# Mutations in an Antibody Fv Against the Archaeal Ribosomal Protein eL33

The target is the large ribosomal subunit protein eL33 from Archaea.

Target sequence: MEGTIVNFRRNSTGQRTNHLIITVKDVDNKEKASKLVGKKVTYNTGKKDMIGKVNAIHGNKGAVRAVFETGLPGQCLGKKVKVDKIETFLY

Starting Fv, with VH as HC and VL as LC, each numbered sequentially: VH: EVQLVESGGGLVQPGGSLRLSCAASGYTYTEYFMNWVRQAPGKGLEWVGRIAMDDGLTQYSGKFKGRFTISADTSKNTAYLQMNSLRAEDTAVYYCARSDLLSIYQNLVWGQGTLVTVSS VL: DIQMTQSPSSLSASVGDRVTITCRSSQSLFFFKGKYDLEWYQQKPGKAPKLLIYKASSLESGVPSRFSGSGSGTDFTLTISSLQPEDFATYYCFQGSSLPYTFGQGTKVEIK

Modelled complex:
């Protein structure tokens, strides 16, 4: 499924480049958002895939928080991400 | 160095209420989930729920039917577990356990636990 | 909910023995490139659990190297290569993949 990076999550020191708020297509409430906790999030920079994980819901309108292994560049705001579907191994 | 101290456990009658506290020291600011996990005597570990210490967002195991409420006072670095309509099967040691908000992994760091006994 | 099933429920072993505990999840715990949302905890009698292994195979700082974790997908193993007297405990696997988080039922390791 498709998501959009909305913002960086801020902390006590001002900014978190590896912690993002993401909206997900067709996910518009807390119940749907809670099913995404633990799912993989992929941001393609054009050169490589950057991998994160949905670690919590955000608000009550379906947004989620994602933590990435490394910080993302500021140009990621407004860009698309892939959020994995309910886990199904193809092999 | 992070230390977690639970308090508020004790003996309570069925139908009663109890509030547990988990005071944290040595952790950096509010970038943690505080989890509650319980263990009935001679039994295994059971996750109850958690609170994000930065904004108060809570999530629960559905098993508790809304009888338990997790809250926090971030100015005191303290999380709470409010337990209502207690039953004998709620008798357990209740642990708080911290996980890092910025980590993909849980890597829980546990307090010492506090015993709740629900008995007539 | 993801069910976590440990085997055996208990075992007795002598100091110096190799001990193996298995954990099976009802769904894959795969996250990314050999990383799994599987953790192992040790709990000694009267004490809180302590993290031993995360990512299925990564040893937590300060944990003796006789502990190791392996496995993939739904099947995971904790191994103690040479059992010591201080390893008398109950061991729990834990999944951090989806809510609600769940533990295995535990494996009690007793010294003969």
């Amino acid at each position: 499924m498709e998501g959009t990076i909305v913002n960086f999550r801020r902390n006590s020191t001002g900014q978190r480049t590896n912690h993002l708020i993401i909206t997900v297509k067709d996910v518009d409430n807390k119940e749907k958002a809670s099913k995404l906790v633990g799912k993989k999030v992929t941001y393609n920079t054009g050169k490589k895939d950057m991998i994160g994980k949905v670690n919590a819901i955000h608000g009550n309108k379906g947004a989620v928080r994602a933590v990435f292994e490394t910080g993302l560049p500021g140009q990621c705001l407004g860009k698309k991400v892939k959020v994995d579907k309910i886990e199904t191994f193809l092999y | 160095e992070v230390q977690l101290v639970e308090s508020g456990g004790g003996l309570v009658q069925p139908g009663g209420s109890l509030r547990l506290s988990c005071a944290a020291s040595g952790y950096t600011y509010t970038e943690y989930f505080m989890n509650w996990v319980r263990q009935a005597p001679g039994k295994g570990l059971e996750w109850v729920g958690r609170i994000a210490m930065d904004d108060g967002l809570t999530q629960y195991s559905g098993k508790f039917k809304g009888r338990f409420t997790i809250s926090a006072d971030t100015s005191k670095n303290t999380a709470y577990l409010q337990m209502n309509s207690l039953r004998a099967e709620d008798t357990a040691v209740y642990y708080c356990a911290r996980s890092d908000l910025l980590s993909i992994y849980q890597n829980l760091v546990w307090g010492q636990g506090t015993l709740v006994t629900v008995s007539s | 909910d993801i069910q976590m099933t440990q085997s055996p429920s208990s075992l007795s072993a002598s100091v110096g023995d190799r001990v193996t505990i298995t954990c099976r999840s009802s769904q894959s715990l795969f996250f990314f490139k050999g990383k799994y949302d599987l953790e192992w905890y040790q709990q000694k009698p009267g004490k809180a659990p302590k993290l031993l292994i995360y990512k299925a195979s990564s040893l937590e700082s300060g944990v003796p190297s006789r502990f190791s974790g392996s496995g993939s997908g739904t099947d995971f193993t904790l191994t103690i290569s040479s059992l010591q007297p201080e390893d008398f405990a109950t061991y729990y696997c834990f999944q951090g993949s989806s809510l609600p988080y769940t533990f295995g039922q535990g494996t009690k390791v007793e010294i003969k």

Every structure and outcome below comes from computational prediction, and none has been tested by experiment.

## LC Phe30 to Trp, LC Phe31 to Ile and LC Ser97 to Gly

In our computational screen, combining LC Phe30 to Trp and LC Phe31 to Ile in CDR-L1 with LC Ser97 to Gly in CDR-L3 is predicted to weaken binding. The baseline, here the starting Fv, has no reliably placed interface, and neither does the variant, so the contacts cannot explain the result. The loss of the aromatic ring at LC 31 is one possible cause. The baseline is kept.

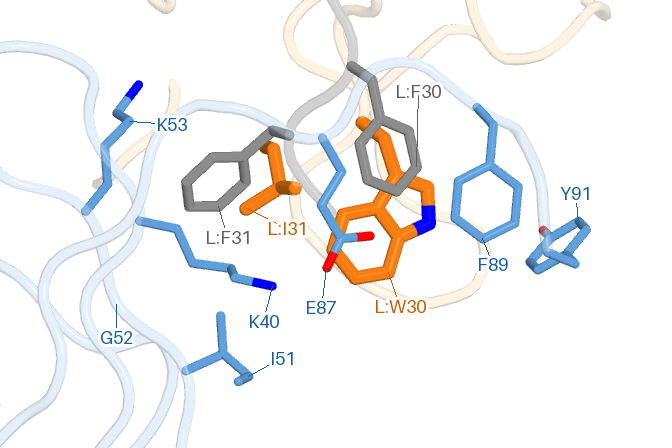
LC Phe30 to Trp and LC Phe31 to Ile, with old side chains in gray, new ones in orange and target residues Lys40, Ile51, Gly52, Lys53, Glu87, Phe89 and Tyr91 in blue. Here and below, any dashes link polar atoms that lie close in one sampled model; the text goes by what most predictions agree on, which may be fewer bonds.

## HC Asp54 to Gln, HC Ser103 to Phe, LC Phe31 to Asp and LC Asp37 to Trp

The predicted effect on binding of HC Asp54 to Gln (CDR-H2), HC Ser103 to Phe (CDR-H3), LC Phe31 to Asp and LC Asp37 to Trp (both CDR-L1) is detrimental. No contact is assigned with confidence before or after. Two of the mutations remove an acidic side chain, which may matter because the target is rich in Lys and Arg. The four are not separated, and the baseline stands.

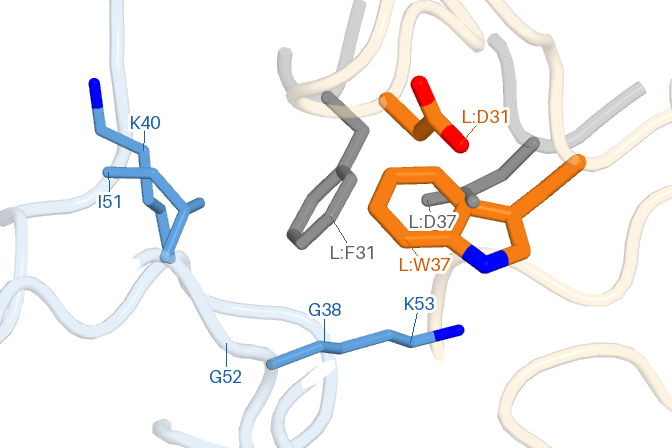
LC Phe31 to Asp and LC Asp37 to Trp, shown with target residues Gly38, Lys40, Ile51, Gly52 and Lys53.

## LC Lys35 to His and LC Asp37 to Trp

With LC Lys35 to His and LC Asp37 to Trp, both in CDR-L1, the modelled association of this binder with the target seems to deteriorate. The interface remains unresolved on both sides of the comparison. Losing the negative charge at LC 37 is again a plausible contributor, although LC His35 may share the responsibility. The baseline does not change.

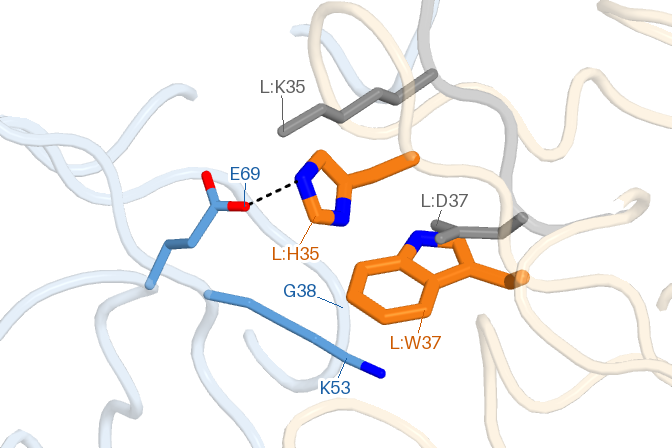
LC Asp37 to Trp and LC Lys35 to His, shown with target residues Gly38, Lys53 and Glu69.

## HC Tyr29 to Ser, HC Asp55 to Lys and LC Leu99 to Phe

In our computational screen, the set of HC Tyr29 to Ser (CDR-H1), HC Asp55 to Lys (CDR-H2) and LC Leu99 to Phe (CDR-L3) is predicted to weaken binding. None of the three positions has a dependable contact in either model. HC Asp55 to Lys reverses a charge, and a positive side chain is likely to be repelled by a basic target. The other two mutations could also contribute, and the set is dropped.

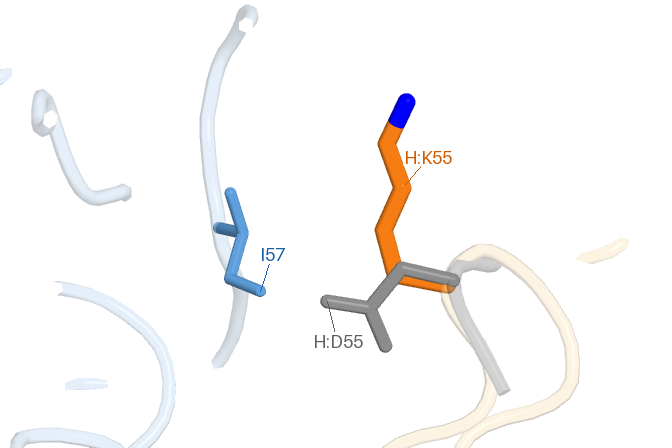
HC Asp55 to Lys near target residue Ile57, with the old binder laid onto the new pose.

## HC Leu102 to Thr

The predicted effect of HC Leu102 to Thr, a single mutation in CDR-H3, on binding is neutral. HC Leu102 has no confidently placed contact in the baseline, whereas HC Thr102 is modelled against target Arg16. That new contact brings no visible advantage, and the contacts do not show why. With nothing gained, the mutation is not carried forward.

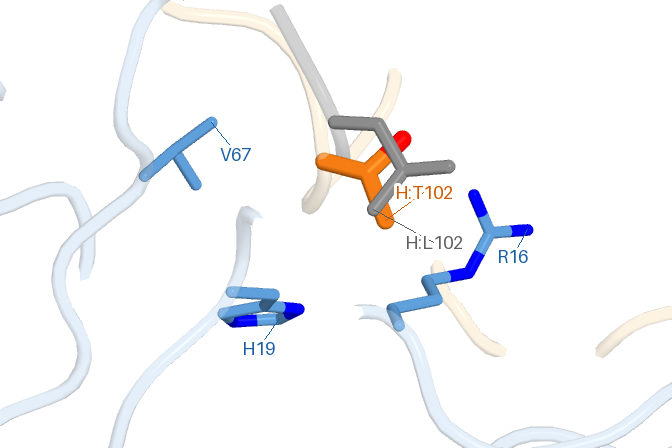
HC Leu102 to Thr, shown with target residues Arg16, His19 and Val67.

## HC Arg50 to Ser and LC Leu99 to Phe

With HC Arg50 to Ser in CDR-H2 and LC Leu99 to Phe in CDR-L3, the predicted association of this binder with the target seems to deteriorate. Neither model gives a trustworthy view of these positions. Ser is much shorter than Arg and uncharged, so HC 50 may lose reach and polar contact. LC Phe99 is present too, which leaves the cause open. The baseline is retained.

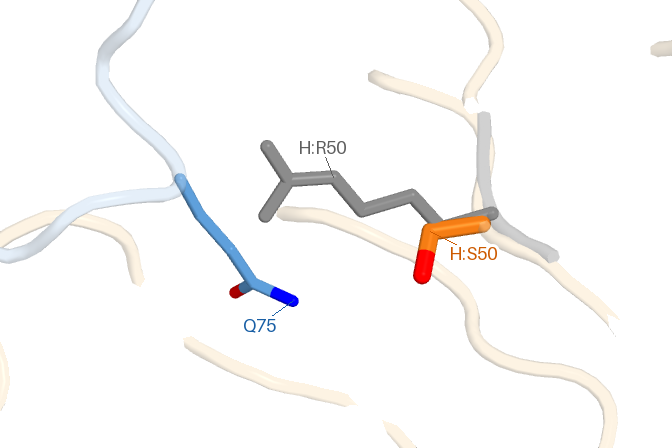
HC Arg50 to Ser near target residue Gln75, with the old binder laid onto the new pose.

## HC Phe33 to Pro

In our computational screen, HC Phe33 to Pro in CDR-H1 is predicted to weaken binding. This mutation is tested alone, so the drop belongs to it, even though no contact is resolved before or after. Pro restricts the backbone, which may disturb the shape of the loop. HC Phe33 stays in the baseline.

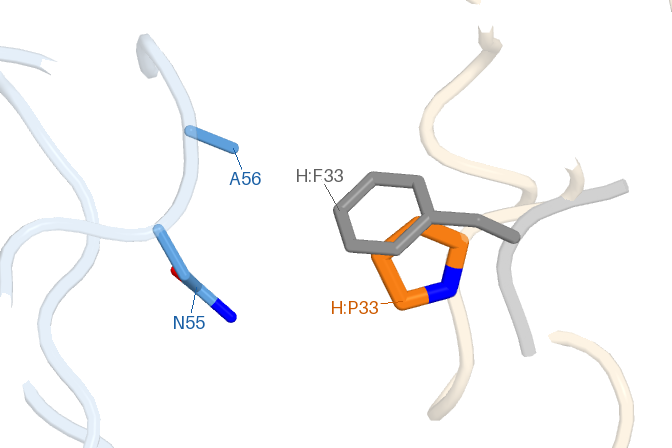
HC Phe33 to Pro, shown with target residues Asn55 and Ala56.

## LC Ser97 to Asp

The predicted effect of LC Ser97 to Asp in CDR-L3 on binding is detrimental. This is also a single mutation, so the result can be assigned to it. Charge alone would suggest that an added acid suits a basic target, yet the prediction goes the other way. The contacts are unresolved in both models and offer no explanation. LC Ser97 is kept.

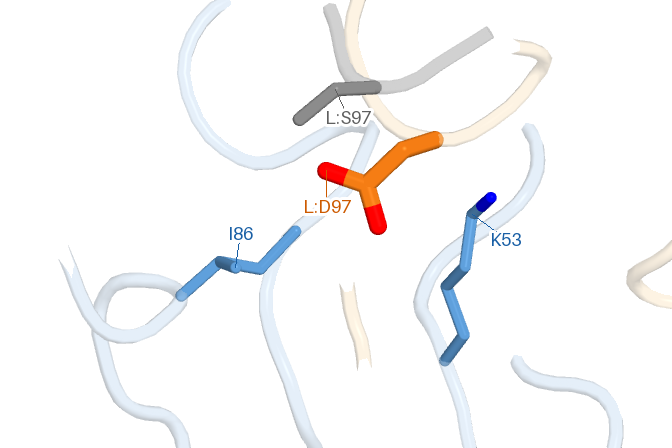
LC Ser97 to Asp, shown with target residues Lys53 and Ile86.

## HC Leu102 to Met, HC Ser103 to Tyr and LC Tyr101 to Ile

With HC Leu102 to Met and HC Ser103 to Tyr in CDR-H3 and LC Tyr101 to Ile in CDR-L3, the modelled association of this binder with the target seems to deteriorate. The set enlarges the side chain at HC 103 and removes an aromatic ring at LC 101. With no reliable contacts in either model, the harm cannot be traced to one position. The baseline remains in place.

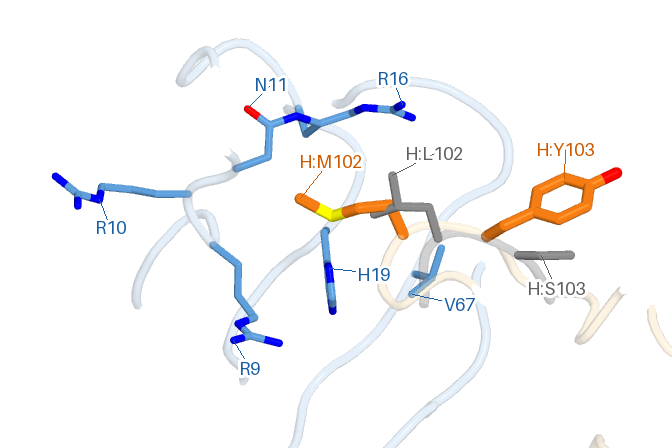
HC Leu102 to Met and HC Ser103 to Tyr, shown with target residues Arg9, Arg10, Asn11, Arg16, His19 and Val67.

## LC Asp37 to Pro and LC Leu99 to Val

In our computational screen, LC Asp37 to Pro in CDR-L1 together with LC Leu99 to Val in CDR-L3 is predicted to weaken binding. Neither residue can be placed securely against the target, before or after. LC Asp37 again loses its negative charge, which may be the cost, but the smaller side chain at LC 99 could also count. Both original residues are kept.

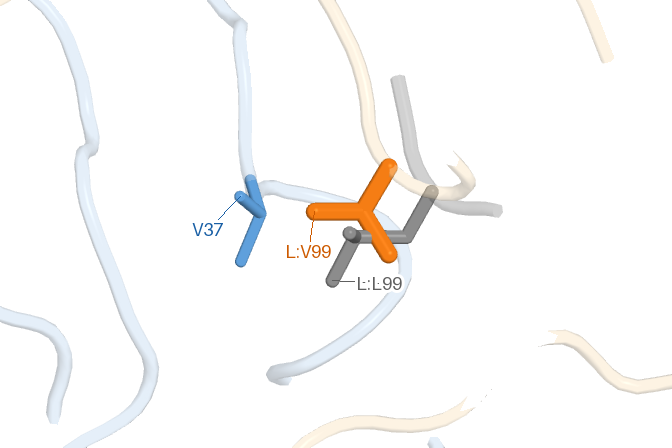
LC Leu99 to Val, shown with target residue Val37.

## HC Gln59 to Arg, LC Ser28 to Ala and LC Phe32 to Gly

The predicted effect on binding of HC Gln59 to Arg (CDR-H2), LC Ser28 to Ala and LC Phe32 to Gly (both CDR-L1) is detrimental. The models still show no contact that can be relied on. LC Phe32 to Gly is the most drastic change, since it deletes a whole aromatic side chain, and this may remove nonpolar surface. The other two mutations are not ruled out. The baseline is unchanged.

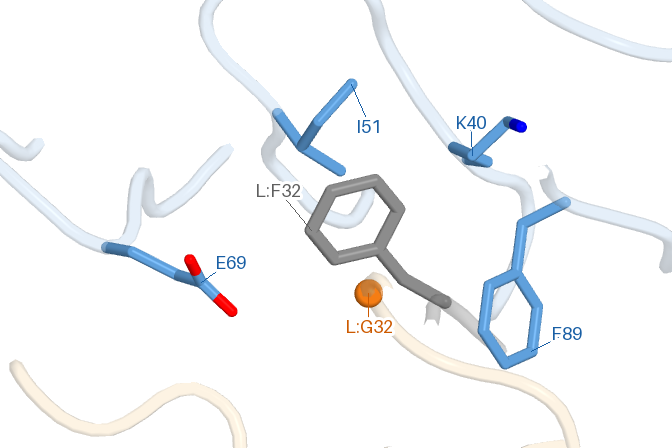
LC Phe32 to Gly, shown with target residues Lys40, Ile51, Glu69 and Phe89.

## HC Leu102 to Val, HC Ser103 to Asp, HC Ile104 to Leu and LC Asp37 to Arg

With HC Leu102 to Val, HC Ser103 to Asp and HC Ile104 to Leu in CDR-H3, plus LC Asp37 to Arg in CDR-L1, the predicted association of this binder with the target seems to deteriorate. The contacts are uncertain throughout. LC Asp37 to Arg turns a negative charge positive, an unpromising exchange against a basic target. The CDR-H3 mutations cannot be judged separately, and none is carried forward.

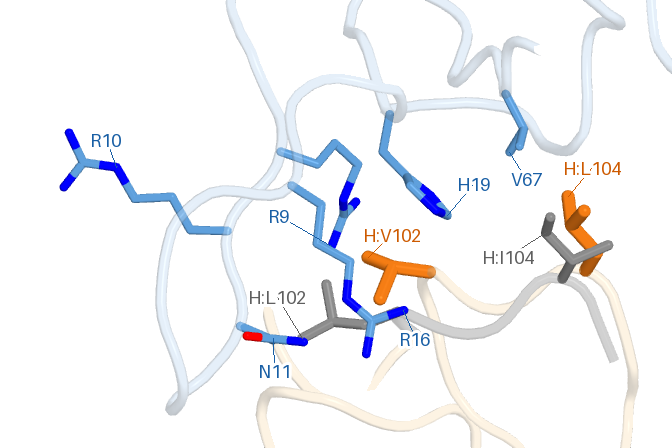
HC Leu102 to Val and HC Ile104 to Leu, with the old binder laid onto the new pose and target residues Arg9, Arg10, Asn11, Arg16, His19 and Val67.

## HC Tyr29 to Ser, HC Glu31 to Phe and LC Phe30 to Leu

In our computational screen, HC Tyr29 to Ser and HC Glu31 to Phe in CDR-H1, joined by LC Phe30 to Leu in CDR-L1, are predicted to weaken binding. Two aromatic rings disappear and one is added at HC 31. Neither model positions these residues clearly, so the responsible mutation cannot be identified. The baseline is still the starting Fv.

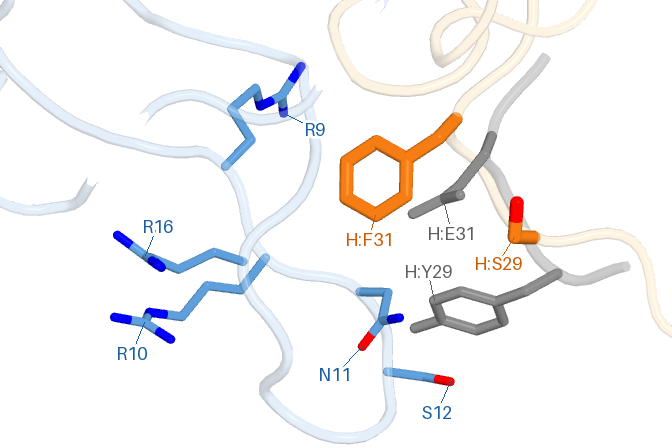
HC Glu31 to Phe and HC Tyr29 to Ser, shown with target residues Arg9, Arg10, Asn11, Ser12 and Arg16.

## HC Glu31 to Phe, HC Leu57 to Val and HC Ile104 to Leu

The predicted effect on binding of HC Glu31 to Phe (CDR-H1), HC Leu57 to Val (CDR-H2) and HC Ile104 to Leu (CDR-H3) is favorable. The old residues have no confident contacts, but the new ones do. HC Phe31 lies against target Arg10 and Asn11, and HC Val57 meets target Ile57. HC Leu104 contacts Lys53, Val67 and Glu69, and its backbone hydrogen-bonds to Lys53. Nonpolar side chains probably suit Ile57 and Val67, though the credit is shared. All three mutations enter the baseline.

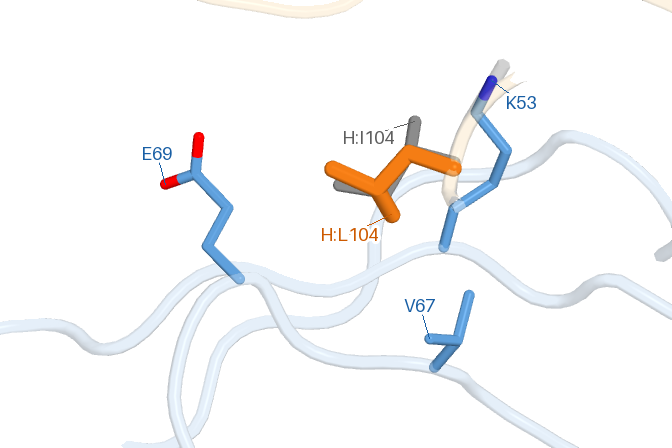
HC Ile104 to Leu, shown with target residues Lys53, Val67 and Glu69.

## HC Thr30 to Asp and HC Ala52 to Pro

With HC Thr30 to Asp in CDR-H1 and HC Ala52 to Pro in CDR-H2, the modelled association of this binder with the target seems to improve. HC Thr30 has no lasting contact, while HC Asp30 sits against target Asn11 and Ser12 and hydrogen-bonds to Ser12, including its backbone. A charged, polar side chain plausibly suits these polar neighbors. HC 52 makes only a marginal contact with target Arg65 before and after. The pair is not separated, and both mutations join the baseline.

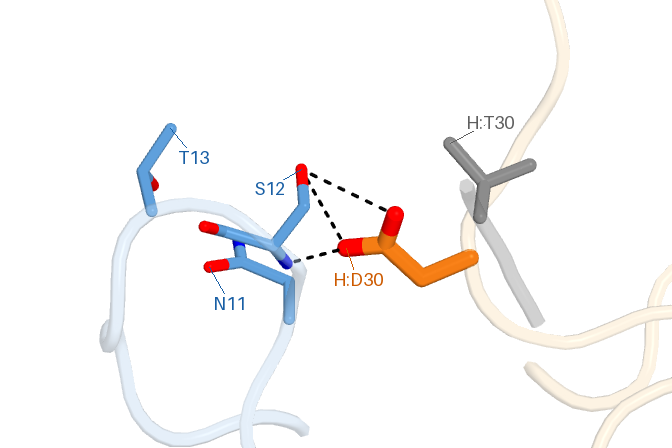
HC Thr30 to Asp, shown with target residues Asn11, Ser12 and Thr13.

## HC Tyr105 to Trp

In our computational screen, HC Tyr105 to Trp in CDR-H3 is predicted to strengthen binding. As the only mutation in this step, it accounts for the gain. HC Tyr105 has no stable contact with the target, and HC Trp105 gains a faint one with target Lys53. The larger aromatic side chain may extend a little further, but so slight a contact explains the result only in part. HC Trp105 becomes part of the baseline.

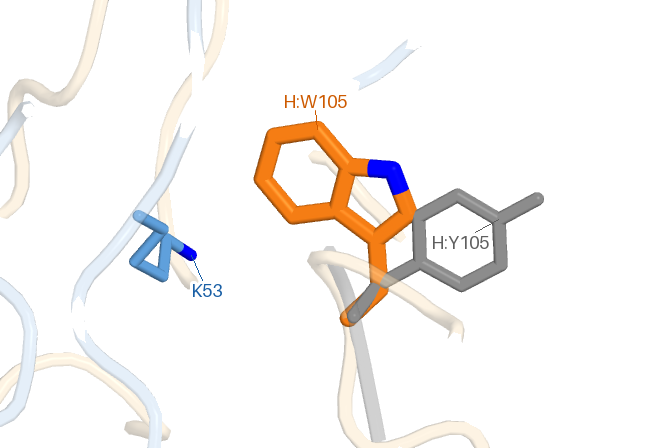
HC Tyr105 to Trp, shown with target residue Lys53.

## HC Tyr29 to Ser, HC Phe33 to Ile, HC Asp55 to Gln and HC Leu101 to Asn

The predicted effect on binding of HC Tyr29 to Ser and HC Phe33 to Ile (CDR-H1), HC Asp55 to Gln (CDR-H2) and HC Leu101 to Asn (CDR-H3) is favorable. HC 29 has no steady contact either way. HC Phe33 packs against target Asn55 and Ala56, whereas HC Ile33 only grazes Asn55. HC Asp55 gives up salt bridges with Arg9 and Arg65, and HC Gln55 has a backbone hydrogen bond to Arg65. At HC 101, a backbone hydrogen bond moves from Asn55 to His19, which HC Asn101 also packs against.

Elsewhere, HC Pro52 now packs against Ala56, HC Val57 reaches Lys30, and the backbone of HC Asp54 hydrogen-bonds to Arg65. In exchange, HC Asp30 loses its hydrogen bonds to Ser12, and HC Phe31 leaves Asn11. The gain may come from this wider rearrangement, since several direct contacts weaken. All four mutations are carried forward.

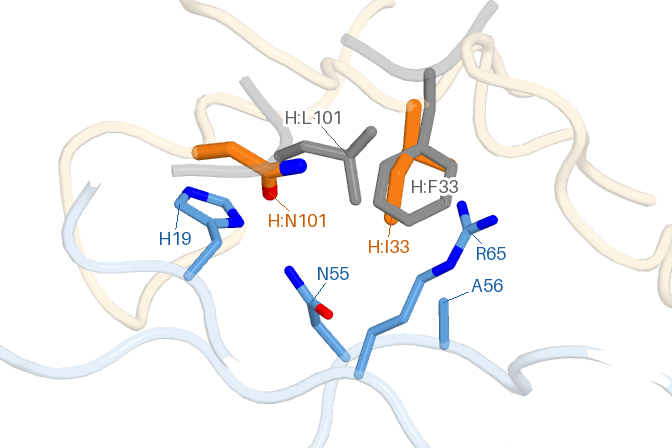
HC Leu101 to Asn and HC Phe33 to Ile, shown with target residues His19, Asn55, Ala56 and Arg65.

## The Final Design

The last baseline is the best design overall, predicted to be far better than the starting Fv, and its modelled interface is confident.

Final design: VH: EVQLVESGGGLVQPGGSLRLSCAASGYTSDFYIMNWVRQAPGKGLEWVGRIPMDQGVTQYSGKFKGRFTISADTSKNTAYLQMNSLRAEDTAVYYCARSDNLSLWQNLVWGQGTLVTVSS VL: DIQMTQSPSSLSASVGDRVTITCRSSQSLFFFKGKYDLEWYQQKPGKAPKLLIYKASSLESGVPSRFSGSGSGTDFTLTISSLQPEDFATYYCFQGSSLPYTFGQGTKVEIK

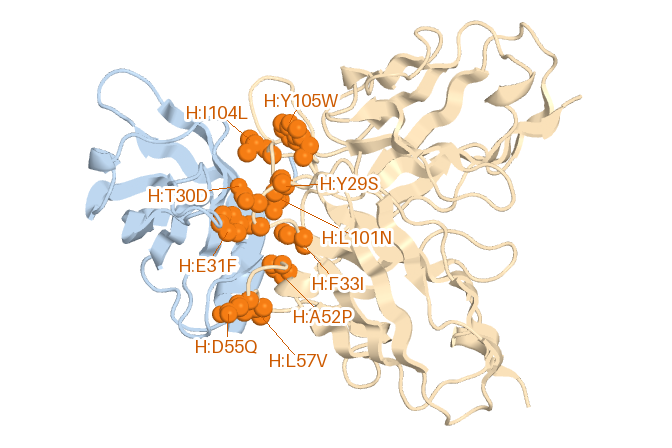
The whole final complex, with the target in pale blue, the binder in pale orange and the side chains that differ from the start as orange spheres.

## What This Target Wants from a Binder

The predictions favor a nonpolar core flanked by well-placed polar and acidic groups. In CDR-H3, HC Leu104 is central, packing around target Lys53, Val67 and Phe68. In CDR-L1, LC Phe31 and LC Phe32 cover Lys40 and Ile51. Aromatic side chains look preferable there, because Ile or Asp at LC 31 and Gly at LC 32 appear only in weaker combinations. LC Leu99 packs on Val37, and neither Phe nor Val appears in a favorable set at that position.

Acids help at particular places. LC Asp37 forms a salt bridge with Lys53, and every set that replaces it, with Trp, Pro or Arg, is predicted to be worse. HC Asp54 pairs with Arg9. Yet LC Ser97 to Asp is unfavorable on its own, so negative charge is not a general remedy.

In the heavy chain, HC Phe31 suits the patch formed by Arg9, Arg10, Thr17 and His19, HC Asp30 packs on Asn11, and HC Arg50 hydrogen-bonds to the backbone of Asn55. HC Pro52 and HC Val57 add contacts with Ala56, Lys30 and Ile57. HC 55 appears to accept Gln, while Lys occurs only in a weaker set. HC 33 appears to accept Ile, but Pro alone is harmful.

Some positions remain unsettled. HC Tyr29 to Ser occurs in both weaker and stronger sets, and HC 102 tolerates Thr without gain. The predictions favor keeping HC Ser103, since Phe, Tyr and Asp all appear in weaker sets, though never alone.